Designing a nanobody against Psittacicella thioredoxin

Our target is thioredoxin from Psittacicella: MSNFVHELKDAEFNEKVTNKDANLGLVLVDFWAHWCGPCLQLAPFVEEVAEKLQGKVTVYKYEVFPEENQEARVLHGVRNIPTILLFKDGVLVDRRVGCLESNNVEELLTFVEKHL

We start from this nanobody, numbered sequentially along its chain: QVQLQESGGGLVQAGGSLRLSCAASGGTSSIQAMAWFRQAPGKAREFAAGINVRDGRTDYEDSVKGRFTISRDNAKNTMYLQMNSLKPEDTAVYYCAASRLYFLEGLDPEEDYFYWGKGTQVTVSS

Co-folded model of the target and the binder:
Amino acid sequence: MSNFVHELKDAEFNEKVTNKDANLGLVLVDFWAHWCGPCLQLAPFVEEVAEKLQGKVTVYKYEVFPEENQEARVLHGVRNIPTILLFKDGVLVDRRVGCLESNNVEELLTFVEKHL
Amino acid sequence: QVQLQESGGGLVQAGGSLRLSCAASGGTSSIQAMAWFRQAPGKAREFAAGINVRDGRTDYEDSVKGRFTISRDNAKNTMYLQMNSLKPEDTAVYYCAASRLYFLEGLDPEEDYFYWGKGTQVTVSS
């Protein structure tokens, strides 16, 4: 289990991601599935971002299967995986679809850091 | 790098049939979806048919439903489009497209396909 990337379920989504009154800061949500090869290729880079940006961004992974994790995915328009959403103080501020083109964590760091 | 090669285009009379093929190579184990898009002269490129590689789910544009059948041979990494009852309106360049994204809903959003062939011309004469 990762010390830097935490599991997230629909029941927790408002409390941990979208509650505008909770001073949540910058939150990254990685939408993925165990059987999704490209998701698994992205995962180490998400871990590295979470570790490097400790204290600056909270990083979750949201498994889109099994079916009980559907509400947040549908509400925020996640039609494909892997997809990363960034929320700032409960408001969706950016999204990124797909793997890293460069196989380099710097692409993902840049994506996150522009919202700090 | 995924590479896509279309074949099977040509000239056919209205009411006729053609079968298009798209062979995929280079990193093909990560492909999750494949599709055919088409572009008629002077028009925007549009979705025709798509197939989910993992579960075989298919989608079709309404104008081709019942006439076109998409299929895939997983062992050969080749997608096919059987086009029957062709109409002059089906005249277009047909593009093979592929994605490493798993599509949770419809297969039709063009912006979610990242690998593209060069296209093959289909011309349907009256």
């Amino acid at each position: 289990m990762s010390n830097f990337v935490h599991e997230l379920k629909d029941a927790e989504f408002n409390e941990k991601v979208t509650n505008k009154d909770a001073n949540l800061g910058l939150v990254l949500v990685d939408f993925w599935a165990h059987w999704c090869g490209p998701c698994l290729q992205l995962a180490p880079f998400v871990e590295e971002v979470a570790e490097k940006l400790q204290g600056k961004v909270t990083v979750y992974k949201y498994e889109v299967f099994p079916e009980e994790n559907q509400e947040a995915r549908v509400l925020h328009g996640v039609r494909n995986i892997p997809t990363i959403l960034l929320f700032k103080d409960g408001v969706l501020v950016d999204r990124r679809v797909g793997c890293l083109e460069s196989n380099n964590v710097e692409e993902l760091l840049t994506f996150v850091e522009k919202h700090l | 790098q995924v590479q896509l090669q279309e074949s099977g285009g040509g000239l056919v009379q209205a009411g006729g049939s053609l079968r298009l093929s798209c062979a995929a190579s280079g990193g093909t184990s990560s492909i999750q979806a494949m599709a055919w898009f088409r572009q008629a002269p002077g028009k925007a490129r549009e979705f025709a048919a798509g197939i989910n590689v993992r579960d075989g789910r298919t989608d079709y544009e309404d104008s081709v439903k019942g006439r076109f059948t998409i299929s895939r041979d997983n062992a050969k990494n080749t997608m096919y489009l059987q086009m029957n009852s062709l109409k002059p309106e089906d005249t277009a360049v047909y593009y093979c497209a592929a994605s490493r994204l798993y599509f949770l809903e419809g297969l039709d959003p063009e912006e979610d396909y990242f690998y593209w062939g060069k296209g093959t011309q289909v011309t349907v004469s009256s």

Every structure and binding outcome here is a computational prediction, and none comes from an assay.

Trial 1. We begin with L104V, in the binder's CDR3, and the predicted effect is negative. In the starting design, L104 nestles among target residues V64, R73, R79, N80 and I81, and forms a backbone hydrogen bond with R79. With valine, the model cannot place the nanobody reliably. Valine is shorter and branches close to the backbone, so it probably fills this space less well. The starting design remains the current lead.

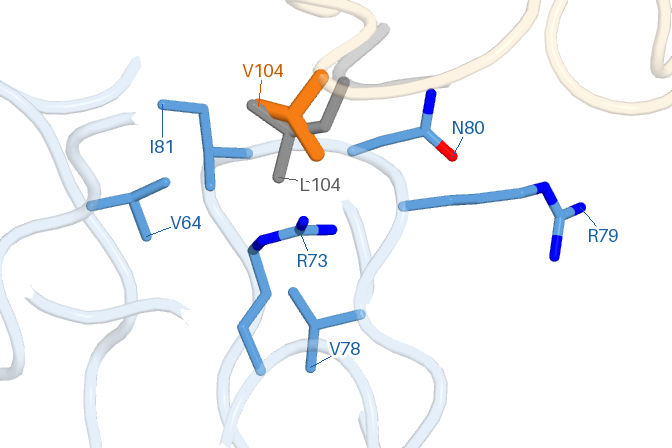
L104V is shown with the old side chain in gray, the new one in orange, and target residues V64, R73, V78, R79, N80 and I81 in blue. Each close-up shows one of several predicted models, with close polar atoms joined by dashes; the text follows the consensus of the predictions, so the two can differ.

Trial 2. Now take R54K, in CDR2, which leaves predicted binding about the same. The arginine lies against W35, in a target loop, and donates a hydrogen bond to its backbone. Lysine keeps the positive charge but makes no lasting contact, which suggests that the arginine's interactions contribute little overall. We keep the current lead.

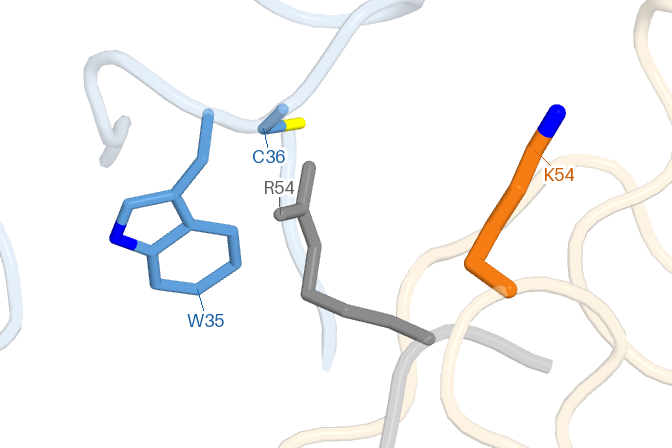
R54K is shown beside target residues W35 and C36.

Trial 3. With Y102P, in CDR3, the nanobody is far less likely to bind, by the model. Binder Y102 rests against target W35 and I81, and its backbone hydrogen bonds to that of I81. The proline variant has no dependable binding geometry. Proline lacks an amide hydrogen and restricts the shape of a loop, so it plausibly disrupts this backbone pairing. Tyrosine stays.

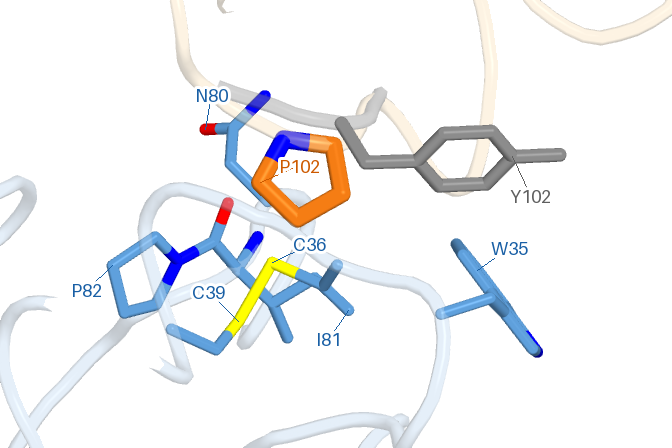
Y102P is laid onto the earlier design's pose, near target residues W35, C36, N80, I81 and P82.

Trial 4. E105R, also in CDR3, underperforms by a wide margin in silico. Binder E105 forms a salt bridge with R73, on a target helix. The substitution would put a positive charge beside another positive charge. The resulting complex is too uncertain to inspect, but a lost attraction and an added repulsion make a reasonable explanation. We set it aside.

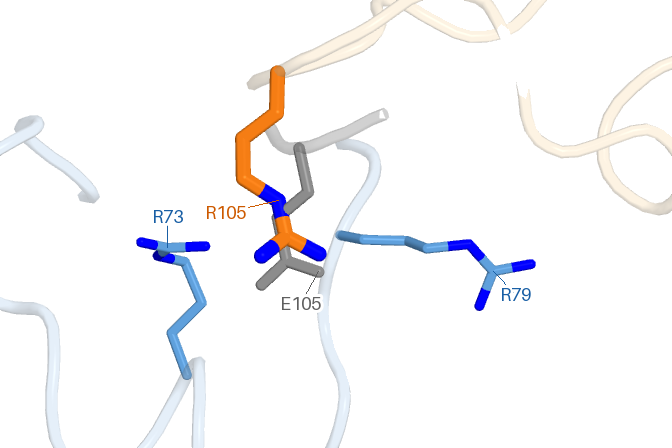
E105R appears with target residues R73 and R79.

Trial 5. At the same position, E105H is predicted to bind much more weakly. Histidine is mostly uncharged at neutral pH and cannot replace glutamate in the salt bridge to target R73. Again, no clear placement emerges. This suggests that removing the negative charge is damaging even without adding a positive one, and the current lead is unchanged.

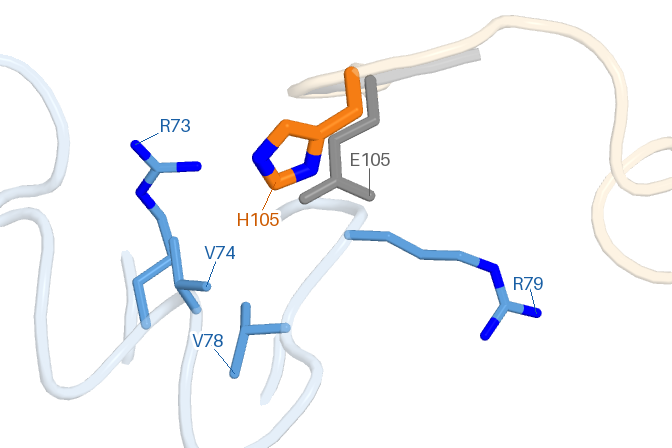
E105H appears with target residues R73, V74, V78 and R79.

Trial 6. Further along CDR3, D112E has a negative predicted effect. Binder D112 makes a salt bridge with target R79 and touches the neighbouring N80. Glutamate carries the same charge on a side chain one carbon longer, yet the model becomes unsure how the proteins meet. We can infer that reach matters here as well as charge, and we retain aspartate.

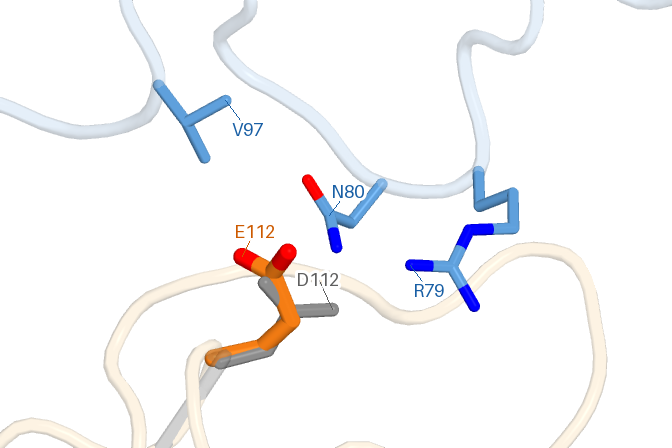
D112E is drawn alongside target residues R79, N80 and V97.

Trial 7. Next is E105Y, which underperforms the current lead in silico. An aromatic ring can lie against an arginine, but it cannot reproduce glutamate's salt bridge with target R73. The setback is smaller than with arginine or histidine, though without a trustworthy structure we cannot say why. Glutamate stays.

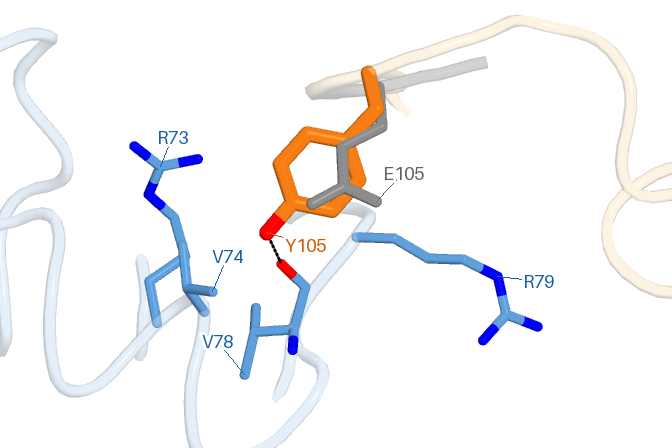
E105Y is drawn alongside target residues R73, V74, V78 and R79.

Trial 8. Combining earlier substitutions as L104V/E105R makes the nanobody less likely to bind, by the model. The pair alters both the leucine tucked against target V64 and I81 and the glutamate paired with target R73, and the binding geometry is unresolved. The penalty is milder than for E105R alone, which the contacts do not explain. Neither substitution goes forward.

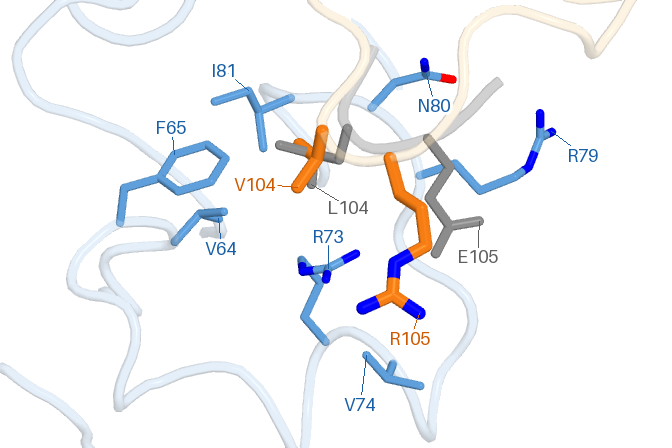
L104V/E105R is shown among target residues including V64, R73, R79, N80 and I81.

Trial 9. With Y102Q, the predicted effect is roughly neutral. Like tyrosine, glutamine sits against target W35 and I81 and keeps the backbone hydrogen bond with I81. It also reaches target C36. So the aromatic ring appears dispensable, and the contrast with proline points to the backbone pairing as the more important feature. With no clear gain, the current lead keeps Y102.

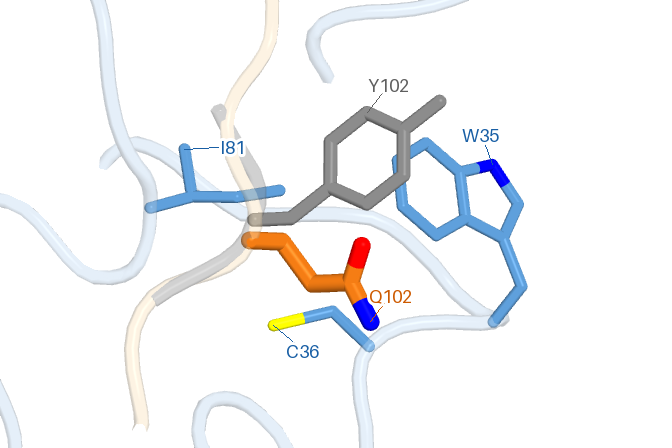
Y102Q is shown beside target residues W35, C36 and I81.

Trial 10. L104G is predicted to bind far more weakly. Glycine removes the whole side chain that fits between target V64, R73 and the loop from R79 to I81, and the model finds no convincing arrangement. A backbone hydrogen bond remains chemically possible, so the likely costs are an empty space and a floppier CDR3. We keep leucine.

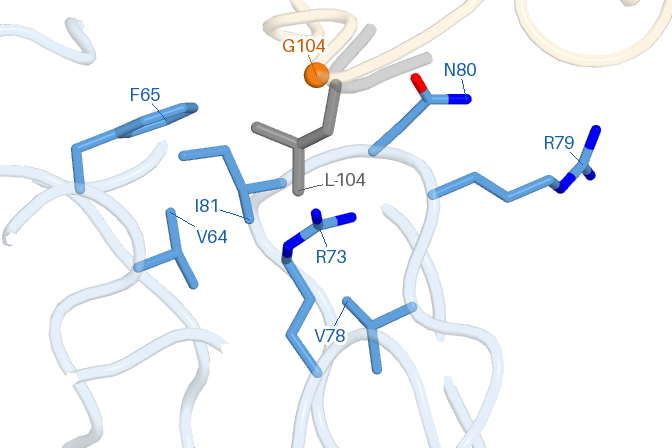
L104G appears among target residues including V64, R73, R79, N80 and I81.

Trial 11. R54K/P109E changes CDR2 and CDR3 together, and performs on a par with the current lead in silico. As before, binder K54 gives up the contact with target W35. Binder E109 leans on target R79, as the proline does, without forming a salt bridge, and binder D112 gains a hydrogen bond to target N80. Another acid near R79 thus brings no evident benefit in this pairing, which is not adopted.

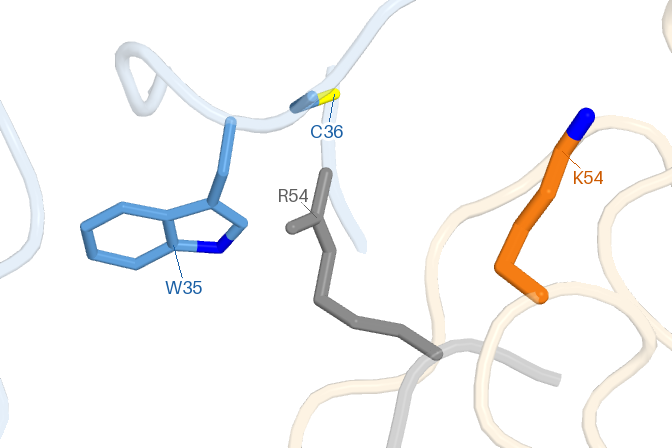
The R54K substitution of this pair is shown with target residues W35 and C36.

Trial 12. For L104D, the predicted effect is strongly negative. Aspartate brings a short, charged side chain to the spot where leucine meets target V64 and I81, and the complex can no longer be modelled with confidence. Target R73 and R79 are close by, but their charges apparently cannot make up for the lost hydrophobic contact and the cost of stripping water from a carboxylate. The current lead stands.

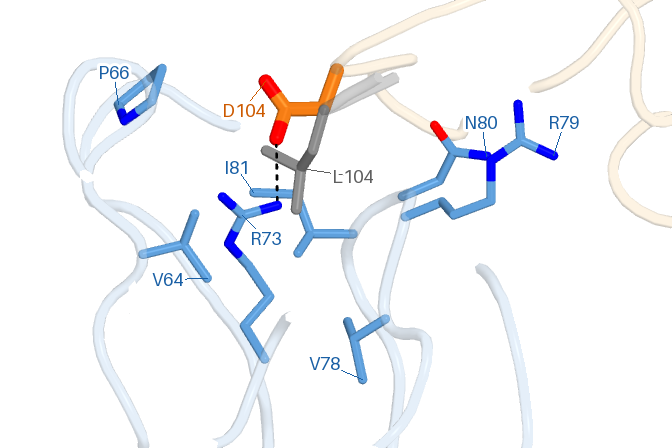
L104D appears among target residues including V64, R73, R79, N80 and I81.

Trial 13. Back in CDR2, R54Y outperforms the current lead in silico. Tyrosine loses arginine's hydrogen bond to the backbone of target W35 but stays in contact with that residue. An aromatic ring may suit the tryptophan surface better than a long, flexible, charged side chain, although the contacts alone do not establish this. The R54Y variant becomes the current lead.

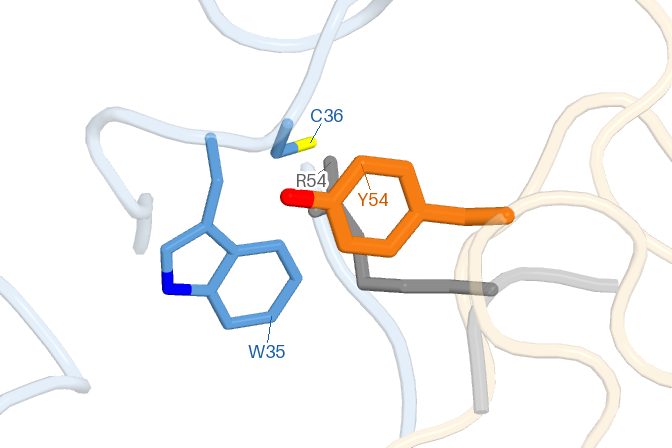
R54Y is drawn alongside target residues W35 and C36.

Trial 14. Y54S/R100Y, spanning CDR2 and CDR3, is about as likely to bind as the current lead, by the model. The small serine loses the contact with target W35. Binder R100, which in the current lead forms a salt bridge with target E101, gives way to a tyrosine lying against target G98. The substitutions could each be neutral or could offset one another, and we cannot separate them. We keep Y54 and R100.

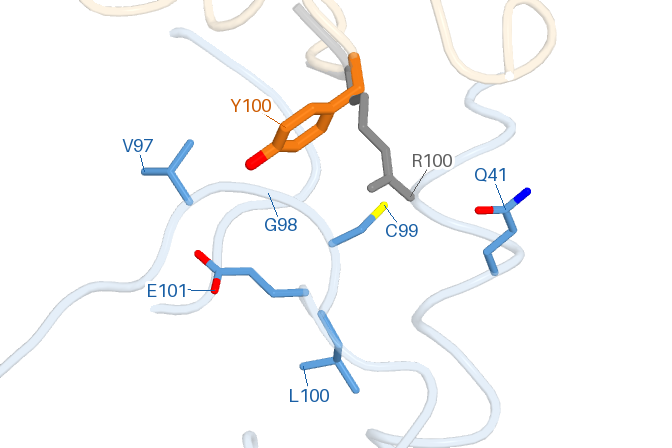
R100Y is shown with target residues including V97, G98, C99 and E101.

Trial 15. L104D, now on the design carrying Y54, is predicted to bind much more weakly. Leucine's snug fit and its backbone hydrogen bond to target R79 are again replaced by an ill-defined complex. The gain in CDR2 evidently does not free the nanobody from its dependence on this leucine, so the current lead is unchanged.

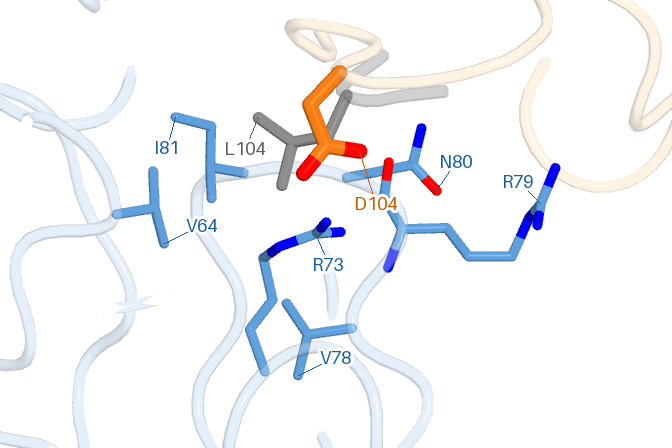
L104D is laid onto the earlier design's pose, among target residues V64, R73, V78, R79, N80 and I81.

Trial 16. Turning to CDR1, S30L has a large positive predicted effect. The serine has no persistent contact with the target, whereas leucine reaches G37, P38 and Q41 on a target helix. Glycine and proline offer a surface that a nonpolar side chain can approach closely, so the gain probably comes from covering this patch and widening the interface. We carry L30 forward with Y54 in the current lead.

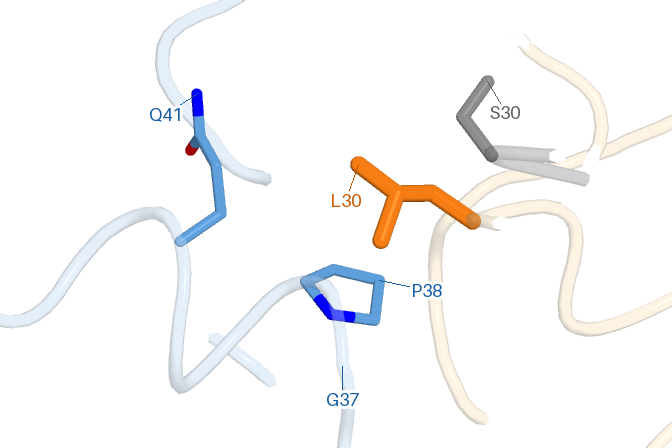
S30L is shown beside target residues G37, P38 and Q41.

Trial 17. With Y54V/R100K, the nanobody is predicted to bind more tightly. Valine gives up tyrosine's contact with target W35 and finds no stable replacement, while lysine preserves the salt bridge that arginine makes with target E101. These contacts do not explain the improvement, and neither substitution is tested alone, so neither gets the credit. Both join L30 in the current lead.

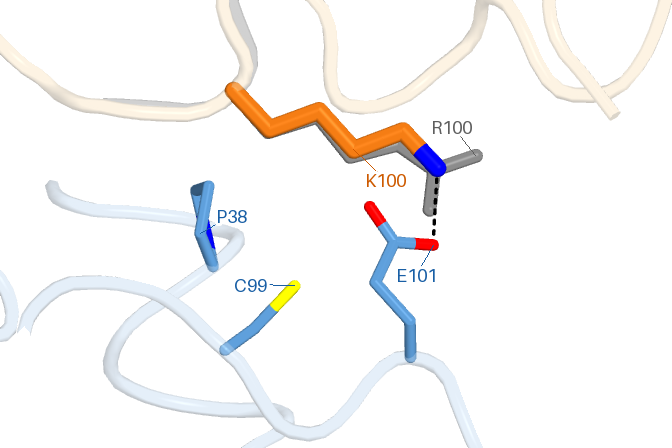
R100K is shown with target residues P38, C99 and E101.

Trial 18. L30H/Y102V, in CDR1 and CDR3, underperforms heavily in silico. Where leucine covers target G37, P38 and Q41, histidine only grazes Q41. Binder V102 keeps the contacts with target W35 and I81, including the backbone hydrogen bond, and adds C36. Elsewhere, binder P109 and D112 gain contacts with target R79 and N80 respectively, but target E101 loses its salt bridge to binder K100 and its hydrogen bond to binder Y115. Uncovering the helix and releasing E101 are plausible causes, though we cannot divide the blame between the substitutions. Neither is kept.

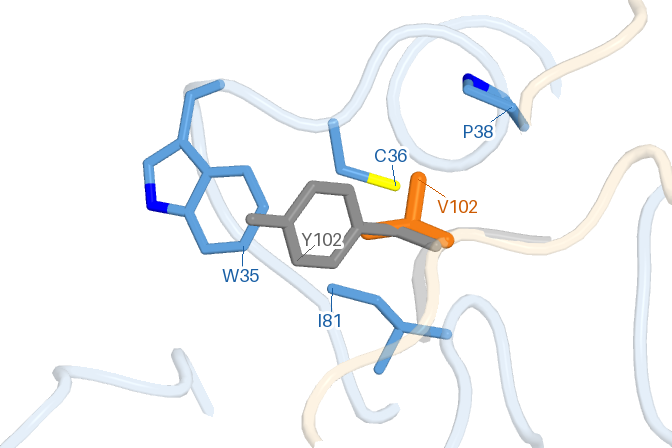
Y102V is shown with target residues W35, C36, P38 and I81.

The best design overall is therefore the one from trial 17. It carries S30L/R54V/R100K relative to the start, far outperforms the start in silico, and has a confidently modelled interface.

Here is its sequence: QVQLQESGGGLVQAGGSLRLSCAASGGTSLIQAMAWFRQAPGKAREFAAGINVVDGRTDYEDSVKGRFTISRDNAKNTMYLQMNSLKPEDTAVYYCAASKLYFLEGLDPEEDYFYWGKGTQVTVSS

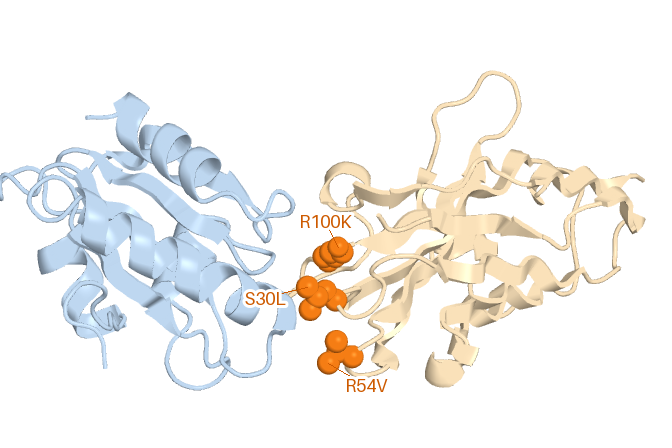
The whole final complex is shown with the target in pale blue, the binder in pale orange, and the side chains of S30L/R54V/R100K as orange spheres.

So what does this target want from a binder? The predictions favor a CDR3 that pairs its backbone with the target loop from R79 to I81, through binder positions 102 and 104. At 104 they favor leucine, whose nonpolar side chain reaches target V64 and I81. Position 102 accepts tyrosine or glutamate, both of which preserve the pairing and lie against target W35.

Around that core, the predictions favor complementary charges: glutamate at binder 105 for target R73, and aspartate at binder 112 for target R79. Lysine or arginine at binder 100 can pair with target E101, although trial 14 suggests that this bridge is not indispensable. Binder E111 also bridges to target R79, while binder Q32 meets target P38, binder L101 meets target N80 and V97, and binder Y115 hydrogen bonds to target E101. No trial tests those supporting positions.

Beyond CDR3, the largest predicted gain comes from leucine at binder 30, covering the target helix at G37, P38 and Q41. Position 54 is more permissive, and the best design makes no sustained contact there.

As for what to avoid, the predictions argue against proline at binder 102, a smaller or acidic residue at 104, loss of the acid at 105, a longer acid at 112, and the combination of histidine at 30 with valine at 102.